User: What kind of surface does this 92-residue minibinder cover on its target, DNA polymerase III subunit chi from Agaribacter?

Target: MPSQVIFHELDASVDDAAAILSLAIALIEQGFDAKRYTTVVCADKAQAEAVDELLWQNPADRFIPHALYGEGDDKPVPVEIIWQQALSSGGKIRNRRLIVNMSMEMIENFHQIECIHDFVPSDTTEKANARARYANYKNAQCNMSFNKAKSN

Starting binder: RRRRERRSEESEEELVERIARRIMRFIDFTRLYRHYKEHGISDEKMEEDLETVIDMLIEEEEEEGGEPFDESEIERMVYNEFREEMDRIVRQ

A model of the two together, with the target as the first chain:
């Protein structure tokens, strides 16, 4: 089965970083409710630490088990958080179900992943970069989808 | 992904118990219960989230391969331990 890749277009009326984070949390919760192991791929360790901290408090009405790369058991937890430098230094995505890609870069070995969520920021340069990622996944025969984030 | 190895003289009941104990190592029931209470989350919601985690860990055990096992019995054992921990905490 080809990998599914879903791009979420952000609302220009909000800050890109805040919109990505909010939507990523919603996607993580959706994955947890569907019983899908999720890996969050961040641009750097600081972003990964921010997601880790935010998941402790959100969604506020539940607890979604999660761990930063290098802090977890050698068994998978529902949500693992990793960043690009860790991946390039030998880190691995241990579960092939779902990726929430906050890194603004291509996911290496994406053909091994069942579903990837990516984002199209409102910033002109980052939007062009996202279009390039979309084209690369499409040229690699991934199953492409495109969604607009909620405007509410 | 590592295949689960069956120990040579292990009965079916022993296999189920071993898998259940492995799953329970990922679940600190006291910490889970206290977390939900600190955030004002209902017992019912806590049980729903626990079910989700148990199901995910059972699925991972199935995907590692090896000898088949009784999923319902594993769920029962994990739930019984959870309820025993809740009862202990409430009685304090």
């Amino acid at each position: 089965m080809p990998s599914q890749v879903i791009f979420h277009e952000l609302d220009a009326s909000v800050d890109d970083a805040a919109a990505i984070l909010s939507l990523a949390i919603a996607l993580i919760e959706q994955g947890f409710d569907a019983k899908r192991y999720t890996t969050v791929v961040c641009a750097d360790k600081a972003q990964a630490e921010a997601v880790d901290e935010l998941l402790w408090q959100n969604p506020a009405d539940r607890f979604i088990p999660h761990a930063l790369y290098g802090e977890g058991d050698d068994k998978p937890v529902p949500v693992e958080i990793i960043w690009q430098q860790a991946l390039s230094s030998g880190g691995k995505i241990r579960n092939r179900r779902l990726i929430v890609n906050m890194s603004m870069e291509m996911i290496e070995n994406f053909h091994q992943i069942e579903c990837i969520h990516d984002f199209v920021p409102s910033d002109t340069t980052e939007k062009a970069n996202a279009r390039a990622r979309y084209a690369n996944y499409k040229n690699a025969q991934c199953n492409m989808s495109f969604n607009k984030a909620k405007s509410n | 992904r590592r295949r689960r190895e069956r120990r040579s003289e292990e009965s079916e009941e022993e296999l189920v118990e071993r898998i259940a104990r492995r799953i329970m190592r990922f679940i600190d029931f006291t910490r889970l219960y206290r977390h939900y209470k600190e955030h004002g989350i209902s017992d019912e919601k806590m049980e729903e989230d626990l079910e989700t985690v148990i199901d995910m860990l059972i699925e991972e055990e199935e995907e590692e391969g090896g000898e088949p096992f009784d999923e319902s019995e594993i769920e029962r054992m994990v739930y019984n331990e959870f309820r025993e921990e809740m009862d202990r905490i409430v009685r304090q």

Reply: It is a patch of helices and loops where aromatic side chains and prolines lie among charged residues. All structures and binding outcomes here are computed predictions, not laboratory measurements.

User: How does R22→V, in the binder's first helix, change affinity?

Reply: The starting binder has no reliably placed complex, so its residues' contacts are unknown. Predicted affinity is probably unchanged. V22 finds no consistent partner, and the start remains the working design.

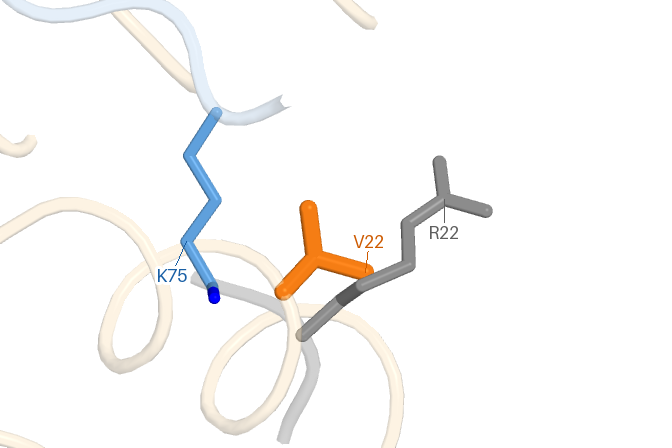
R22→V near target K75, with the old side chain gray, the new one orange and the target's residues blue. Each close-up shows one of several predicted models, with close polar atoms joined by dashes; the description keeps to bonds found in a majority of the models.

User: Does D49→F, in helix 3, tighten or loosen the modelled complex?

Reply: It loosens it. This candidate's placement is also uncertain, so contacts cannot explain why.

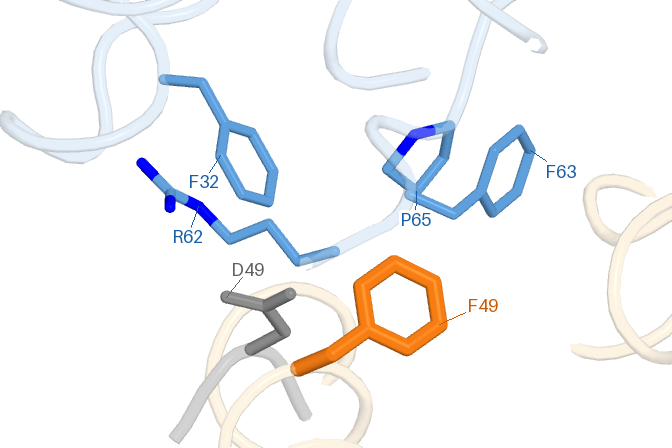
D49→F with target F32, R62, F63 and P65.

User: How would you describe the impact of R22→K?

Reply: Most likely negligible, by prediction. Lysine preserves the positive charge, and the binder still has no settled position.

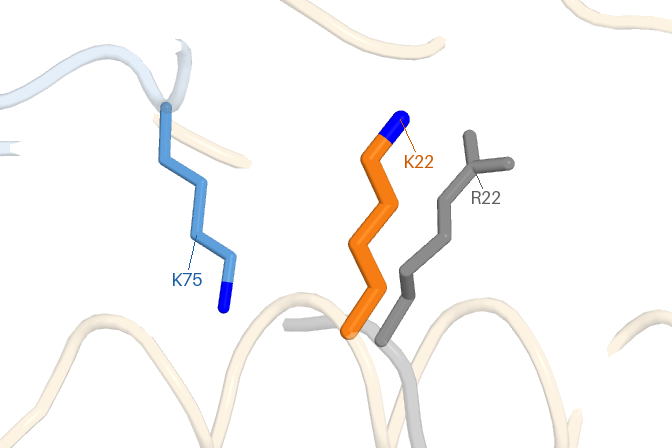
R22→K with target K75.

User: Does R22→V + E60→R + E61→Q gain or lose affinity?

Reply: Neither; predicted affinity is roughly conserved. Replacing two helix 3 acids along with R22 leaves the docking unresolved.

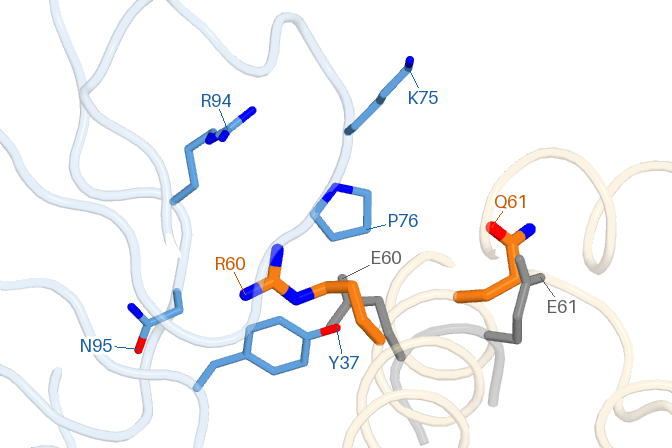
E60→R + E61→Q with target Y37, K75, P76, R94 and N95.

User: Does E61→F leave the target bound more firmly?

Reply: No, about as firmly in the model. The new ring makes no lasting contact with the target.

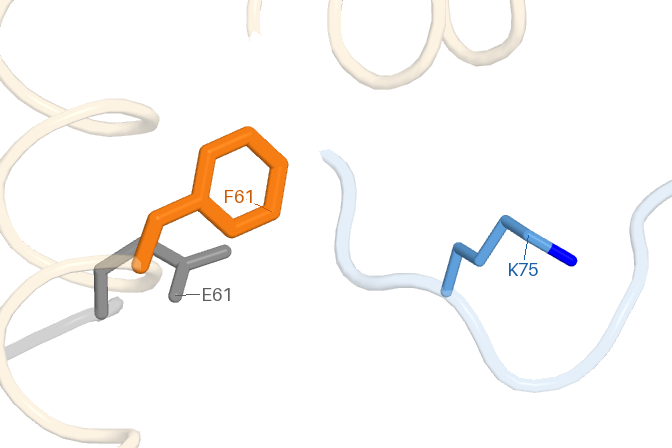
E61→F with target K75.

User: How does T52→R, in helix 3, alter recognition?

Reply: Predicted recognition is essentially unchanged, and where the binder sits remains unclear.

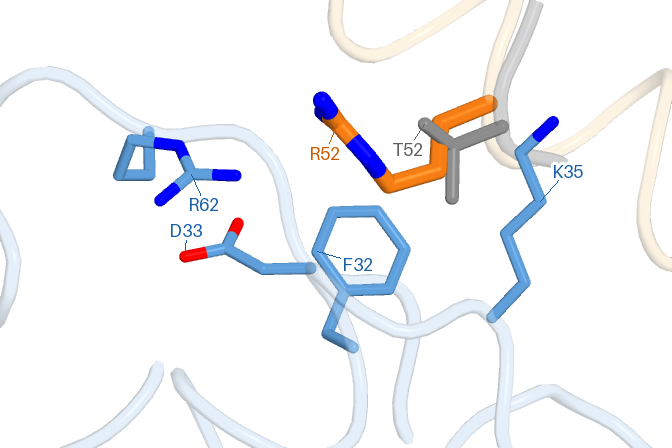
T52→R with target F32, D33, K35 and R62.

User: How does H35→Y + T52→S + M56→K, across helices 2 and 3, change affinity?

Reply: It probably lowers it, the model suggests. Without a dependable structure or separate tests, no single mutation can be blamed. The start is still the working design.

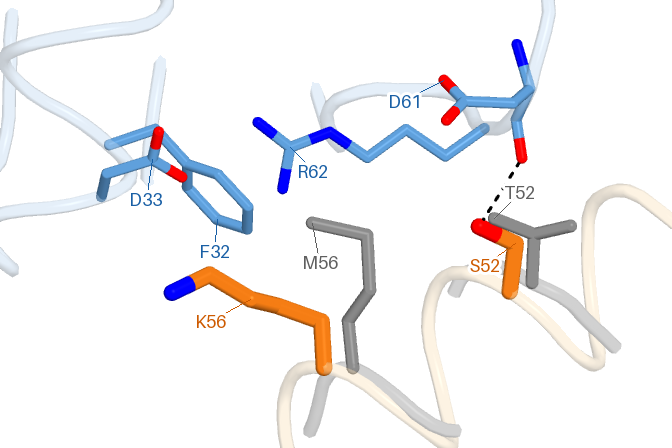
M56→K + T52→S, with the binders superimposed, beside target F32, D33, D61 and R62.

User: Does E59→Q, in helix 3, tighten or loosen the complex?

Reply: It tightens the modelled complex, which now has a defined arrangement. Q59 only grazes target K35 and R97, and those contacts do not explain why removing a negative charge helps. This candidate becomes the working design.

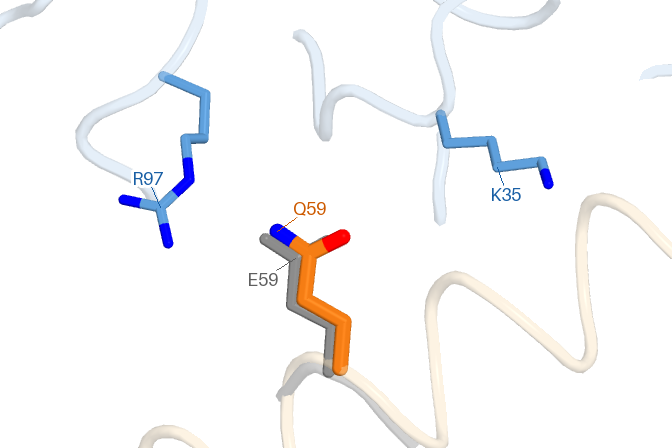
E59→Q with target K35 and R97.

User: What is the impact of M56→D?

Reply: M56, in helix 3, nestles against target F32, K35, Y37 and P78. The predicted impact is strongly negative, and the binder loses its defined placement. A short, charged aspartate probably suits those nonpolar rings poorly. Methionine stays.

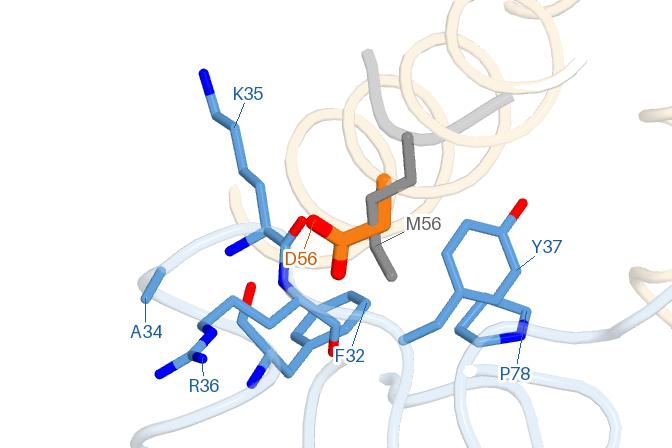
M56→D, overlaid on the earlier pose, with target F32, K35, Y37 and P78.

User: Does F26→M gain or lose affinity?

Reply: F26, in the loop after helix 1, rests on target D73, V77 and P78. The candidate gains a great deal of predicted affinity. M26 keeps V77 and P78 and exchanges D73 for target P65. Elsewhere, binder L50 meets target F63, and binder R22 escapes a close like-charge pairing with target K75. A flexible chain may fit between the prolines better than a rigid ring. M26 joins the working design.

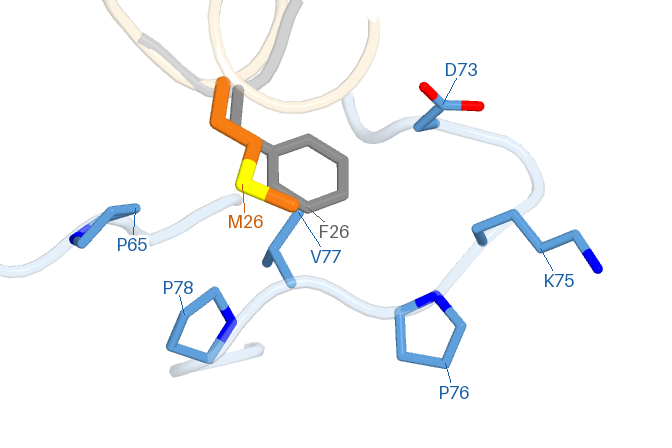
F26→M with target P65, D73, V77 and P78.

User: Does H39→N + L50→I + I74→V hold the target more firmly?

Reply: H39 in helix 2 touches target A60, L50 in helix 3 touches target F63, and I74 in helix 4 has no regular partner. The model has the target held less firmly. N39 and I50 keep those partners, and V74 still has none. Despite added contacts with target R62, binder M26 loses target P65, while binder R22 loses its hydrogen bond to the target's P76 backbone and nears K75's positive charge again. These indirect changes may explain the decline. The set is dropped.

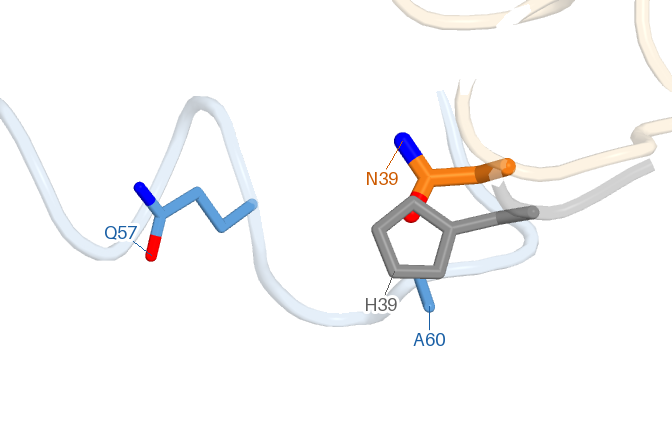
H39→N with target Q57 and A60.

User: How does M56→I alter recognition?

Reply: M56 now lies against target F32, K35, R36, Y37 and P78. Predicted recognition worsens sharply. Isoleucine keeps all but R36, yet binder R22 lets go of target K75 and P76, and binder R25 loses its salt bridge to target D73. Together with the aspartate result, this suggests the site needs methionine's reach and flexibility as well as its nonpolar character.

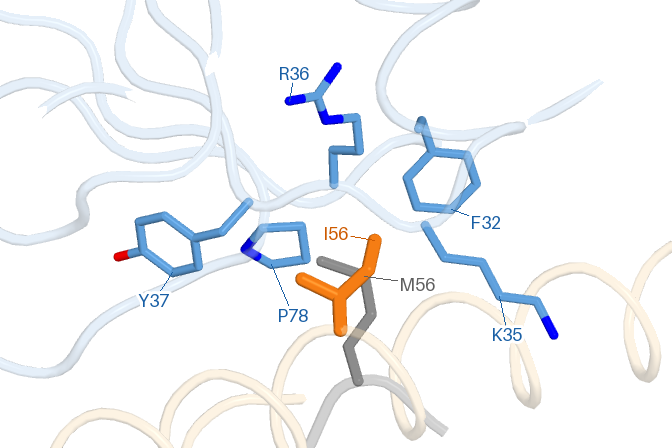
M56→I with target F32, K35, R36, Y37 and P78.

User: What does R31→Q + L32→F + M46→E do to affinity?

Reply: In helix 2, R31 forms a salt bridge with target E53 and leans on W56, while L32 touches target F63. M46, in helix 3, just brushes that same ring. Predicted affinity falls steeply. Q31 keeps W56 but loses the bridge, binder F32 still meets F63, and E46 has no stable contact. The binder shifts, breaking its R22 and R25 interactions. Lost charge pairing or added bulk could be responsible, and none of these mutations is kept.

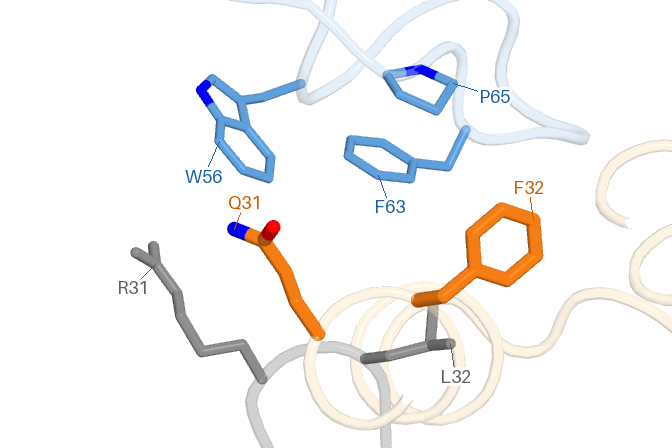
R31→Q + L32→F, with the binders superimposed, beside target W56, F63 and P65.

User: Does L50→M tighten or loosen the complex?

Reply: L50 sits against target F63. The modelled complex loosens greatly. M50 makes no persistent contact, binder M26 loses target P65, and binder R22 and H35 lose hydrogen bonds to the target backbone at P76 and A60. Leucine's shape may help seat the wider interface, which would also fit the similar losses in the candidate containing I50.

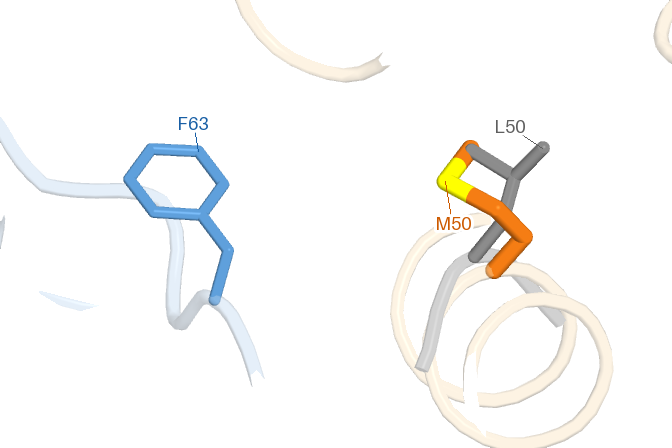
L50→M with target F63.

User: How would you describe the impact of I41→W?

Reply: I41, in the loop after helix 2, touches target D61. The predicted impact is most likely negligible. W41 lies on target R62 instead, while binder K45 picks up D61, perhaps an even trade. The working design keeps isoleucine.

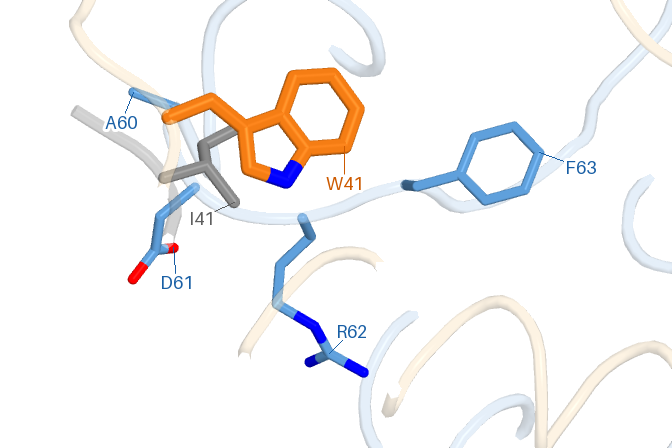
I41→W with target A60, D61, R62 and F63.

User: Does Y36→K + T52→I + V53→T gain or lose affinity?

Reply: Y36, in helix 2, has no consistent partner. In helix 3, T52 touches target F32, and V53 touches target F32, P65 and P78. The candidate gains predicted affinity. K36 remains unengaged, I52 keeps F32, and T53 keeps only P65. Binder H35 gains a hydrogen bond to the backbone of target R62, and binder D49 settles against that arginine, though binder L50 leaves target F63. Isoleucine may suit the F32 ring better than polar threonine, but its contribution is not isolated. All three mutations are carried forward.

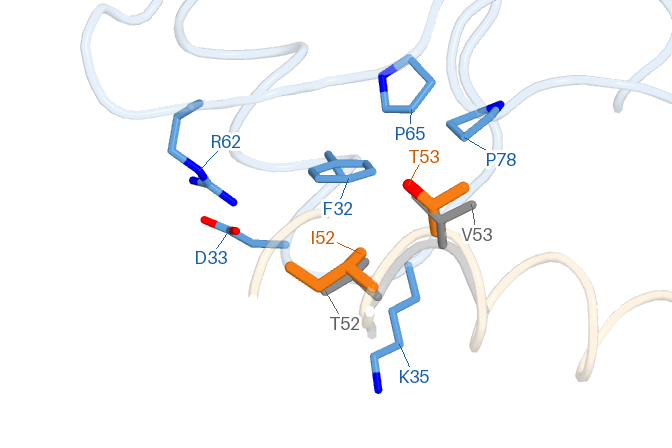
V53→T + T52→I with target F32, K35, R62, P65 and P78.

User: Does D55→S leave the target bound more firmly?

Reply: D55, in helix 3, lies against target K35 and forms a salt bridge with it. The target is expected to be bound less firmly. Serine still touches K35 but cannot pair with its charge. The binder shifts, engaging its K36 with target W56, R62 and F63 while losing its R22 and R25 interactions. The bridge probably steadies the binder, and D55 stays.

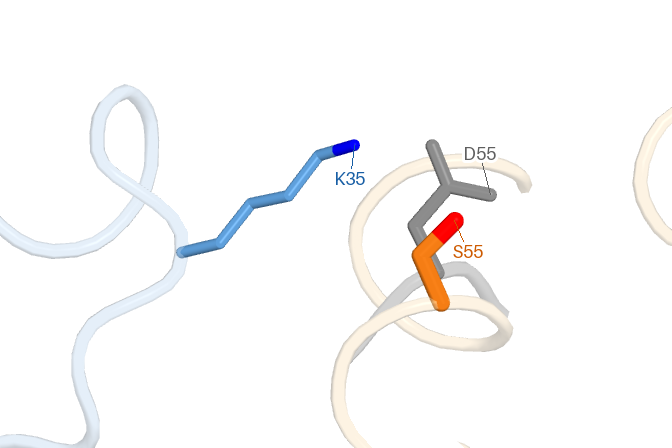
D55→S with target K35.

User: How does D28→I + H35→F + I52→M alter recognition?

Reply: D28, in the loop before helix 2, touches target W56, and I52 touches target F32. H35 rests on target W56, Q57 and A60 and hydrogen bonds to the backbone of W56, A60 and R62. Predicted recognition becomes much worse. In a shifted complex, I28 meets target A67, M52 spreads over target F32, D33 and K35, and F35 retains only W56. Phenylalanine cannot make histidine's hydrogen bonds, a plausible cause, although the other mutations may contribute.

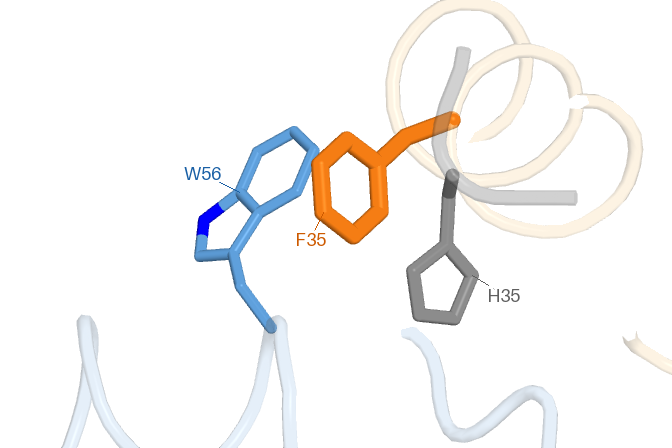
H35→F, with the binders superimposed, beside target W56.

User: Which design is best overall, and what does this target want from a binder?

Reply: The best carries F26→M + Y36→K + T52→I + V53→T + E59→Q. It is predicted to bind far better than the start, with a confidently modelled interface.

Final binder: RRRRERRSEESEEELVERIARRIMRMIDFTRLYRHKKEHGISDEKMEEDLEITIDMLIQEEEEEGGEPFDESEIERMVYNEFREEMDRIVRQ

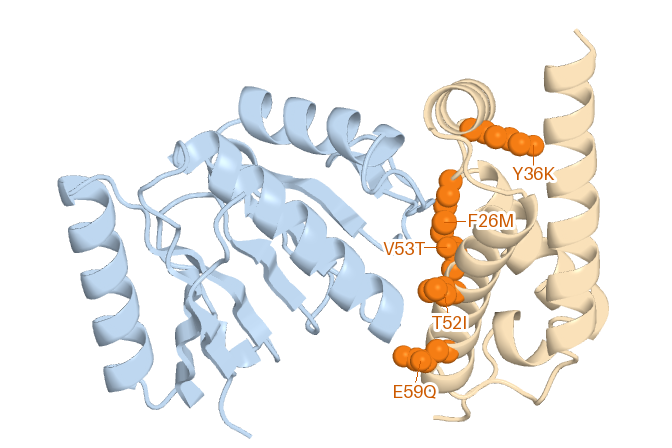
The whole final complex, with the target pale blue, the binder pale orange and side chains that differ from the start as orange spheres.

The predictions favor flexible, nonpolar methionines at binder positions 26 and 56, the first against target P65, V77 and P78, the second against target F32, Y37 and P78. They also favor an acid at 55 facing target K35, leucine over methionine at 50, and glutamine over glutamate at 59, although neither of those last two holds the target directly in the final complex.

Less certainly, because they changed only in groups, the predictions support a hydrogen-bonding histidine at binder position 35, arginine at 31 opposite target E53, leucine at 32 on target F63, and isoleucine at 52 on target F32. Binder R22 and R25 add polar links to target P76 and D73, which several poorer candidates lose.

The predictions argue against a charged or branched residue at 56, a phenylalanine ring at 26, and giving up the salt bridge at 55. Even swaps between similar nonpolar side chains can cost much of the predicted affinity on this surface.